Side-chain swaps in a nanobody designed against chemotaxis protein CheE

The target is chemotaxis protein CheE from Caulobacterales.

Target sequence: MTVRKFQPPNRLAKMIKERGGILAKDAIAAAEAGVESLRESSLANLDATIAEMERRFGKGAEGRDAESFEALYILSSRIIDVSIFVSDVGIDRAAVSLCGLVDGFAESGAWRWDAVDVHLNALRLLRSIGAQLPAEQREAMLAGLHQVSRHRPDEG

Starting nanobody, numbered sequentially along the chain: QLQLVESGGGLVQAGGSMRLSCAASGSYSDDIMGWHRQAPGKQRELVAAIFLGFIFYDDSVKGRFTISRDNTKNTVYLQMNSLKVEDTAVYYCARIAPLGGFKWYWGQGTQVTVSS

The predicted pose of the binder on its target:
């Protein structure tokens, strides 16, 4: 599909502009600028949300208590919502895994802060280098998070 | 406070081996650690990373390089085997710091030069 790529300007686009297609091209350009502004805002919100989670619930944070799970769940859900522009690096799937972990806390009454630590580190790693990870390595990390989310401490 | 000191670089012939070491100050046992490299005129690139039990390798070094850590010495290693001339670069030990954004913090680097 060669004609629907957003490539450098081609002769057809130039011809449309020269024939008085300026209004249509202006509307397209405005829409594209709006999408880019939305992408920037979503990534800023994603980064702010991960930073908030680390500040409140990271290793050594004072926010670690049983009353924290609702806030942690809300922040995890927000990551899913604001990660649309990086969804192919698996951040949304890591956040879904974290939501499931927090649901498990609410059901069992047993907090697993070591599992939260693993998920927060995974979110930071995926945000930092997720685009560089080959799909096989990314899938291995996400599978590992799923195992951590379902693991019970030492059943023996 | 947070310091990363690389060592082990130098000159090596193609096909040879070299081990880089990175001594870290402070506690880092749960941190994401890695090695980046920057060849002349190129952008810095991630070579290997270790995060708890998870290990990443760039495809260009997979099978030839091995990252490992020794928590009793607060040290991360990069064992480089079957070195090629294109592996010539400054190698940086690096860490992803919490609360500092999602950027790598790295040391001063150590030069690795692979001669043909």
């Amino acid at each position: 599909m060669t004609v629907r790529k957003f490539q450098p300007p081609n002769r057809l686009a130039k011809m449309i502009k020269e024939r008085g297609g300026i209004l249509a091209k202006d509307a397209i350009a405005a829409a594209e600028a709006g999408v880019e502004s939305l992408r920037e805002s979503s990534l800023a919100n994603l980064d702010a949300t991960i930073a908030e989670m680390e500040r409140r619930f990271g290793k050594g944070a004072e926010g670690r208590d049983a009353e924290s799970f609702e806030a942690l769940y809300i922040l995890s859900s927000r990551i899913i919502d604001v990660s649309i522009f990086v969804s192919d690096v698996g951040i949304d799937r890591a956040a879904v895994s974290l939501c499931g972990l927090v649901d498990g806390f609410a059901e069992s009454g047993a907090w697993r802060w070591d599992a939260v630590d693993v998920h927060l580190n995974a979110l930071r790693l995926l945000r930092s280098i997720g685009a560089q990870l080959p799909a096989e390595q990314r899938e291995a990390m996400l599978a590992g998070l799923h195992q951590v989310s379902r693991h019970r401490p030492d059943e023996g | 406070q947070l310091q990363l000191v690389e060592s082990g670089g130098g000159l090596v012939q193609a096909g040879g081996s070299m081990r880089l070491s990175c001594a870290a100050s402070g506690s880092y046992s749960d941190d994401i650690m890695g090695w980046h490299r920057q060849a002349p005129g190129k952008q810095r690139e991630l070579v290997a990373a270790i995060f708890l039990g998870f290990i990443f390798y760039d495809d260009s070094v997979k099978g030839r390089f091995t990252i490992s850590r020794d928590n009793t010495k607060n040290t991360v290693y990069l064992q480089m085997n079957s070195l090629k001339v294109e592996d010539t670069a400054v190698y940086y030990c690096a860490r992803i710091a919490p609360l500092g954004g999602f950027k790598w913090y790295w040391g001063q680097g150590t030069q690795v030069t692979v001669s043909s």

All structures and outcomes described here come from computed predictions, not from measurements.

Phe54Ile, in the nanobody's CDR2, is disfavored by the calculation relative to the starting design, which remains the template. Phe54 rests against target Leu125, Gln137 and Met141, whereas the mutant cannot be placed on CheE with confidence. The shorter, branched isoleucine probably cannot cover this largely nonpolar patch as the flat ring does.

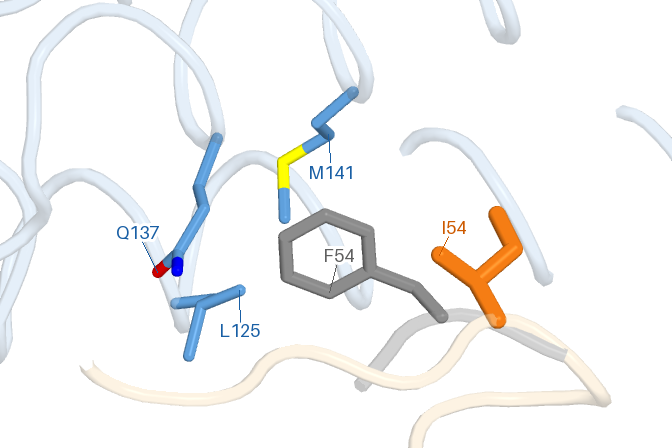
Phe54Ile with target Leu125, Gln137 and Met141, showing the old side chain in gray, the new one in orange and target residues in blue. These views use one predicted model apiece and draw its polar contacts as dashes; the discussion ignores those that don't recur across predictions.

The calculation also disfavors Ile32Leu, in CDR1. The template's isoleucine lies against target Asn121 and Leu125, and no reliable binding mode emerges with leucine. Because the two side chains are isomers, the result points to shape rather than hydrophobicity.

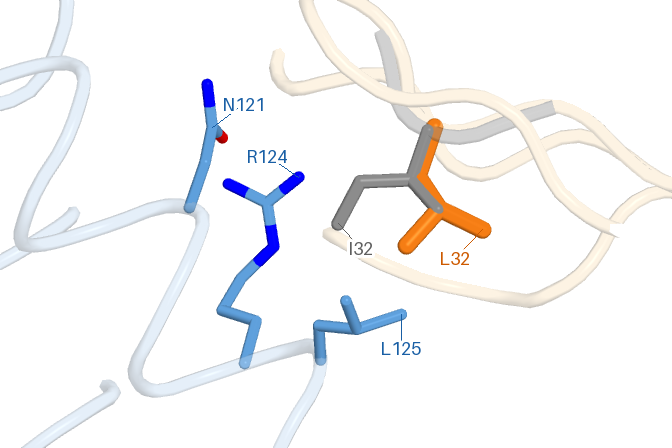
Ile32Leu laid onto the template's pose, with target Asn121, Arg124 and Leu125.

Phe51Leu, in CDR2, is strongly favored and becomes the template. Phenylalanine contacts target Val118, Asn121 and Ala122, while leucine contacts Asn121 and Leu125 on the same helix. Binder Phe54 now reaches target Val118, and the backbone hydrogen bond involving binder Asp30 shifts from target Asn121 to Arg124. A smaller nonpolar side chain may let the neighboring loops settle better against the helix.

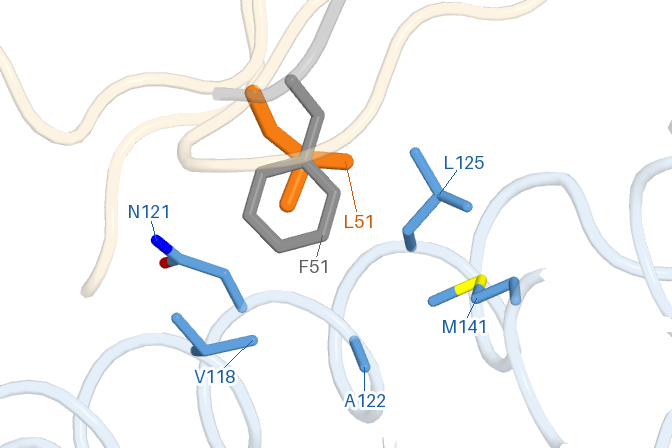
Phe51Leu with target Val118, Asn121, Ala122, Leu125 and Met141.

On this template, the CDR1 swap Asp30Leu is strongly disfavored. Asp30 has a backbone hydrogen bond with target Arg124, but the mutant's position is too uncertain to assign contacts. Since the aspartate forms a salt bridge with target Lys59 in the starting design, leucine is plausibly a poor match for these polar, positively charged surroundings.

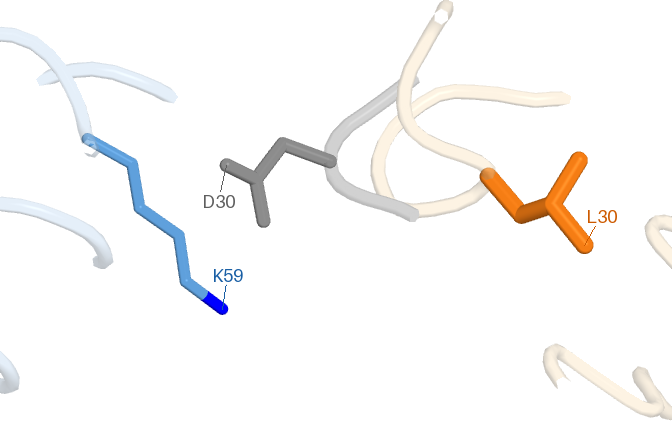
Asp30Leu superimposed on the template's pose, with target Lys59.

Ile32Leu, now made alongside binder Leu51, is strongly disfavored by the calculation. Here Ile32 sits against target Arg124 and Leu125, and leucine again yields no dependable complex. The change in CDR2 evidently does not relax the preference for isoleucine's shape.

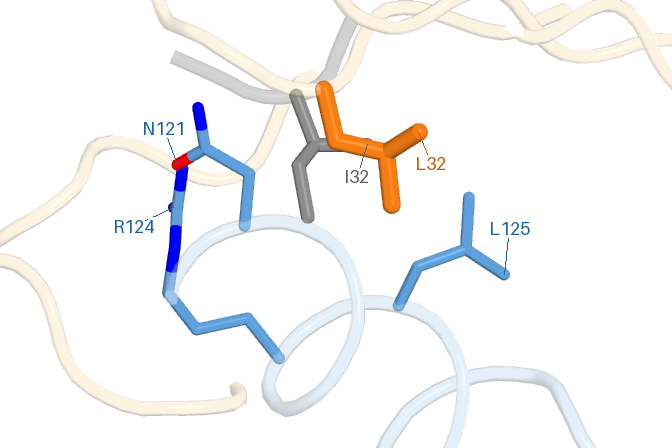
Ile32Leu with target Asn121, Arg124 and Leu125.

In CDR3, Trp104Ile is disfavored by a wide margin. The tryptophan leans on target Ile129, and the mutant has no well-defined placement. The broad indole may supply a nonpolar surface that isoleucine cannot, or may support the loop itself; the contact alone does not explain so large an effect.

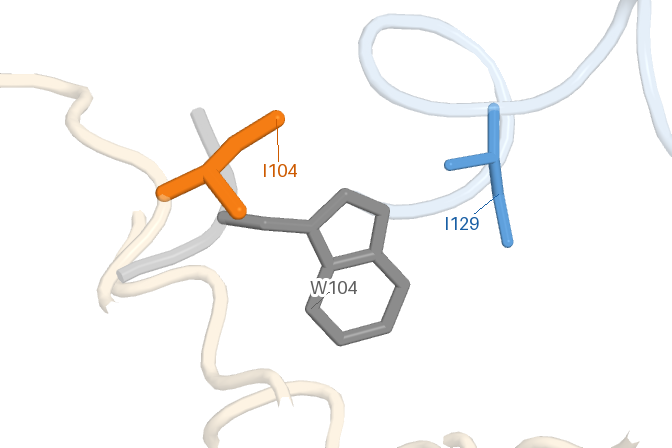
Trp104Ile laid onto the template's pose, with target Ile129.

Repeating Phe54Ile on the Leu51 template gives a strongly disfavored mutant. The ring now spans target Val118 and Met141, and with isoleucine the predicted complex is once more uncertain. Both backgrounds suggest that this site needs the reach of an aromatic side chain.

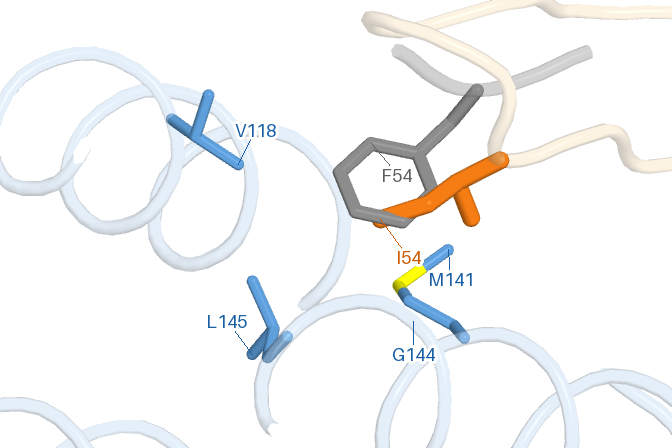
Phe54Ile with target Val118, Met141, Gly144 and Leu145.

The calculation strongly disfavors Ile32Val. Valine keeps the contact with target Leu125 but not that with Arg124, which also loses its backbone hydrogen bonds with binder Asp30 and Ile96. Asp30 bonds to target Asn121 instead and comes close to the like charge of target Asp117. Taken with the leucine mutants, this suggests that both the length and the branching of isoleucine matter.

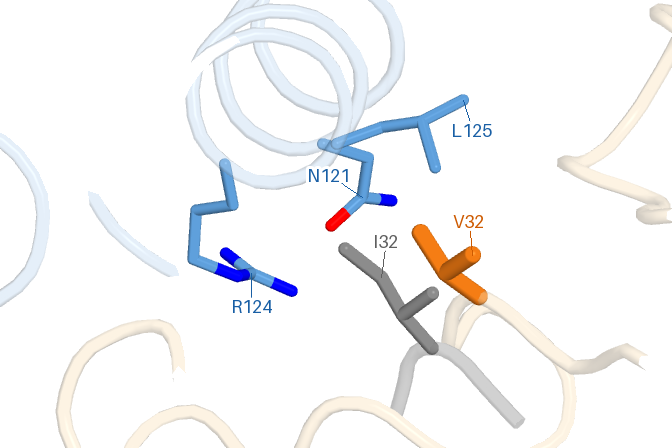
Ile32Val with target Asn121, Arg124 and Leu125.

Pro98Ala, in CDR3, is disfavored. The proline ring presses against target Arg124, while alanine only grazes that residue and target Glu54. A methyl group probably offers too little surface to maintain the packing.

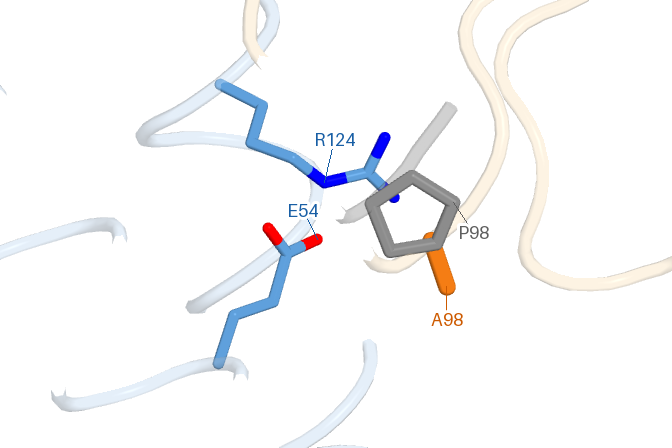
Pro98Ala with target Glu54 and Arg124.

The adjacent swap, Ala97Pro, is favored by the calculation and is carried forward. Neither side chain does more than brush target Arg124, and the gains appear further along CDR3. Binder Leu99 adds packing with target Ala51 and a backbone hydrogen bond with target Glu54, while binder Phe102 meets target Ser128. Proline restricts backbone rotation and may hold the loop in a shape that suits these helices.

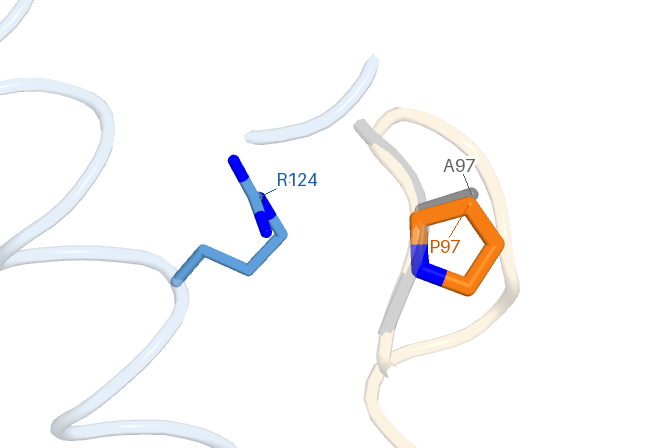
Ala97Pro with target Arg124.

Against the Pro97 template, Leu99Gly in CDR3 is disfavored. Glycine retains the backbone hydrogen bond with target Glu54 but gives up leucine's packing against target Ala51, Glu54 and Arg55. Binder Phe54 also loses touch with target Val118, Ala122 and Leu145. A salt bridge gained between binder Asp30 and target Lys59 apparently does not offset the lost packing and a possibly looser loop.

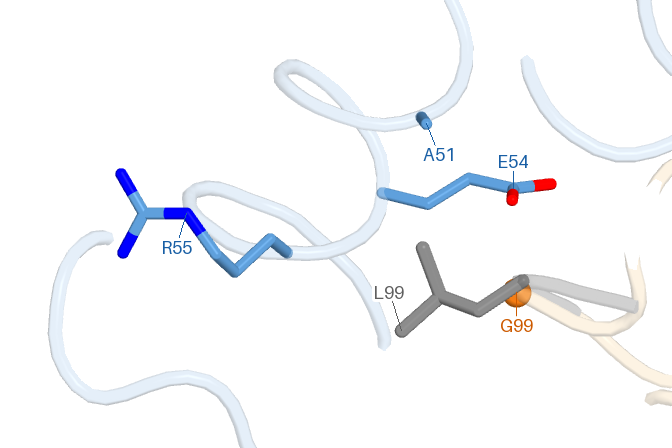
Leu99Gly with target Ala51, Glu54 and Arg55.

The calculation is indifferent to Ser29Tyr, in CDR1, so the template keeps serine. Ser29 only skims target Lys59, and tyrosine finds no consistent partner. Binder Leu46 gains contact with target Ile129, while binder Asp30 and Phe54 lose packing against target Lys59 and Leu145, respectively. Position 29 seems peripheral to the interface.

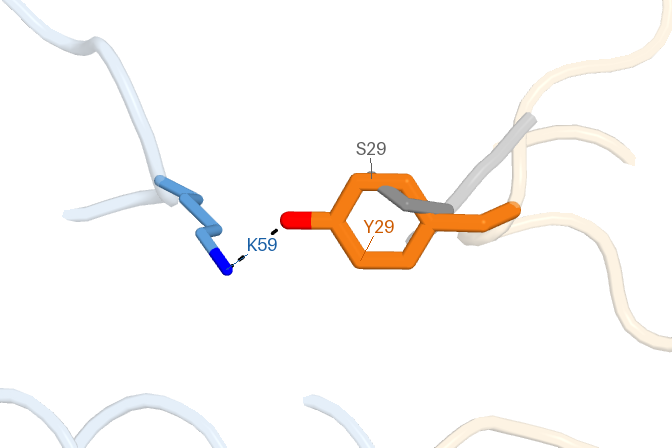
Ser29Tyr with target Lys59.

Leu52Asp, in CDR2, is favored, and this mutant becomes the template. Leucine's nonpolar contact with target Val118 gives way to a salt bridge with target Lys59. Binder Phe54 trades target Leu145 for Leu125, and binder Pro98 gains packing against target Glu54. The charge pairing plausibly helps outweigh the losses, which include binder Asp30's packing against that lysine and binder Leu99's backbone hydrogen bond with target Glu54.

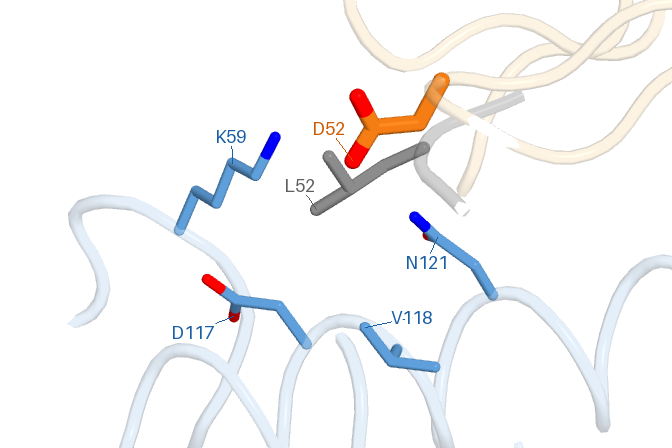
Leu52Asp with target Lys59, Asp117, Val118 and Asn121.

Phe56His, also in CDR2, is neutral and is not retained. Phenylalanine covers target Leu125, Leu133, Gln137 and Met141, whereas histidine packs only against Leu133 and hydrogen-bonds to Gln137. Binder Ile55 adds a backbone hydrogen bond with that glutamine, and binder Phe54 moves from target Val118, Asn121 and Ala122 to Leu133 and Gln137. The new polar contacts appear to balance the lost packing.

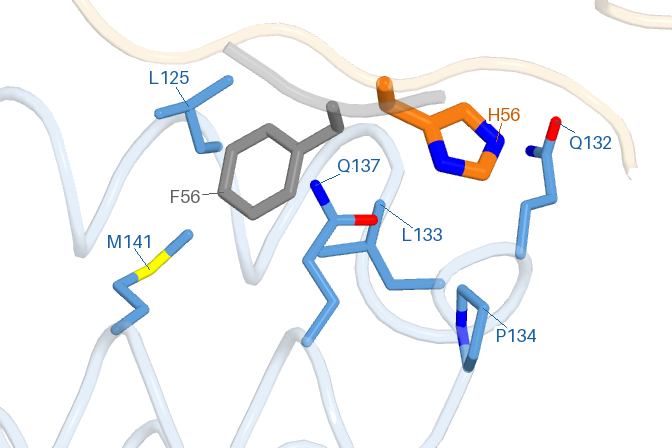
Phe56His with target Leu125, Gln132, Leu133, Pro134, Gln137 and Met141.

The CDR3 mutant Ile96Thr is disfavored by the calculation. Ile96 has a backbone hydrogen bond with target Arg124, while threonine makes only glancing contact with target Arg124 and Ser128. Binder Phe102 gains packing against the arginine, without making up the difference. The larger, nonpolar isoleucine may help position the loop for its hydrogen bond.

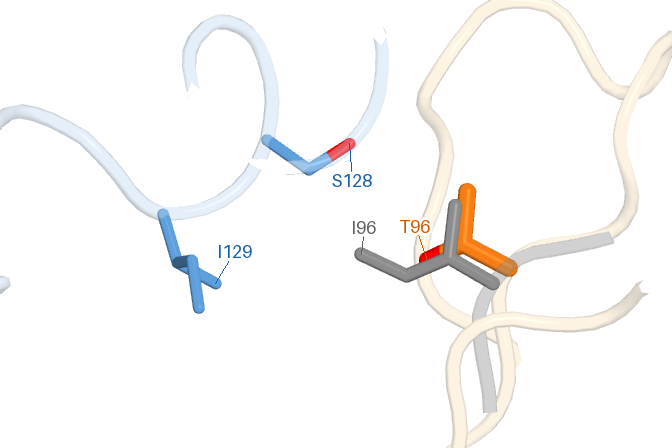
Ile96Thr with target Ser128 and Ile129.

Pro98Tyr, in CDR3, leaves the prediction essentially unchanged, and proline stays in the template. Tyrosine preserves the packing against target Glu54 and Arg124 and adds a hydrogen bond to the glutamate, while binder Leu99 loses contact with target Ala51. Set beside the alanine mutant, this suggests that filling the space matters more here than proline's rigidity.

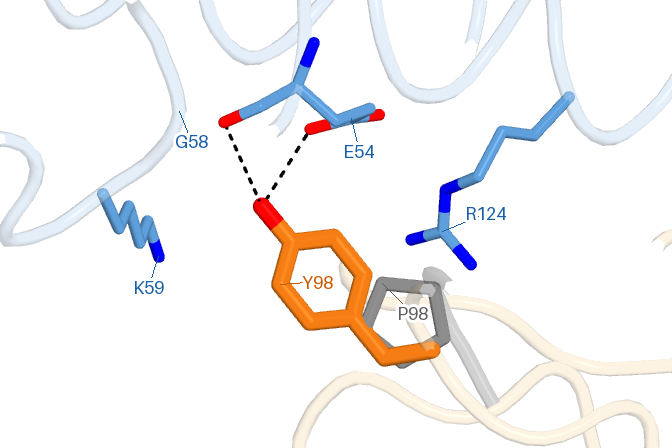
Pro98Tyr with target Glu54, Gly58, Lys59 and Arg124.

The best design overall combines Phe51Leu, Leu52Asp and Ala97Pro. The calculation strongly favors it over the starting nanobody and models its interface with confidence.

Final sequence: QLQLVESGGGLVQAGGSMRLSCAASGSYSDDIMGWHRQAPGKQRELVAAILDGFIFYDDSVKGRFTISRDNTKNTVYLQMNSLKVEDTAVYYCARIPPLGGFKWYWGQGTQVTVSS

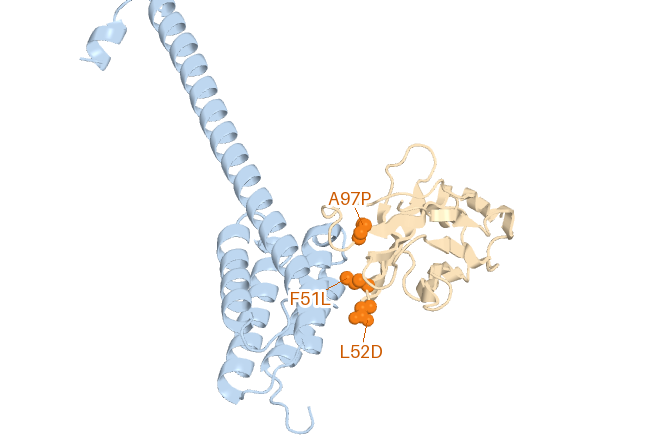
The whole final complex, with the target in pale blue, the binder in pale orange and the side chains that differ from the start as orange spheres.

Against CheE, the predictions favor closely fitted nonpolar side chains around the target helix spanning Val118 to Ile129. On the binder, these are isoleucine at 32, leucine rather than phenylalanine at 51, phenylalanine at 54 and tryptophan at 104. Binder Phe56 extends this surface toward target Leu133, Gln137 and Met141, although a hydrogen-bonding histidine serves about as well. Near target Lys59 and Arg124, aspartate is preferred to leucine at binder positions 52 and 30.

In CDR3, the predictions favor isoleucine at 96, proline at 97, a space-filling proline or tyrosine at 98 and leucine at 99. Binder Phe102 contacts target Asp47, Ile50, Arg127 and Ser128, but no mutant tests its importance. For predicted binding, the swaps to avoid are leucine or valine at binder position 32, isoleucine in place of the rings at 54 and 104, leucine at 30, and smaller side chains at 96, 98 and 99.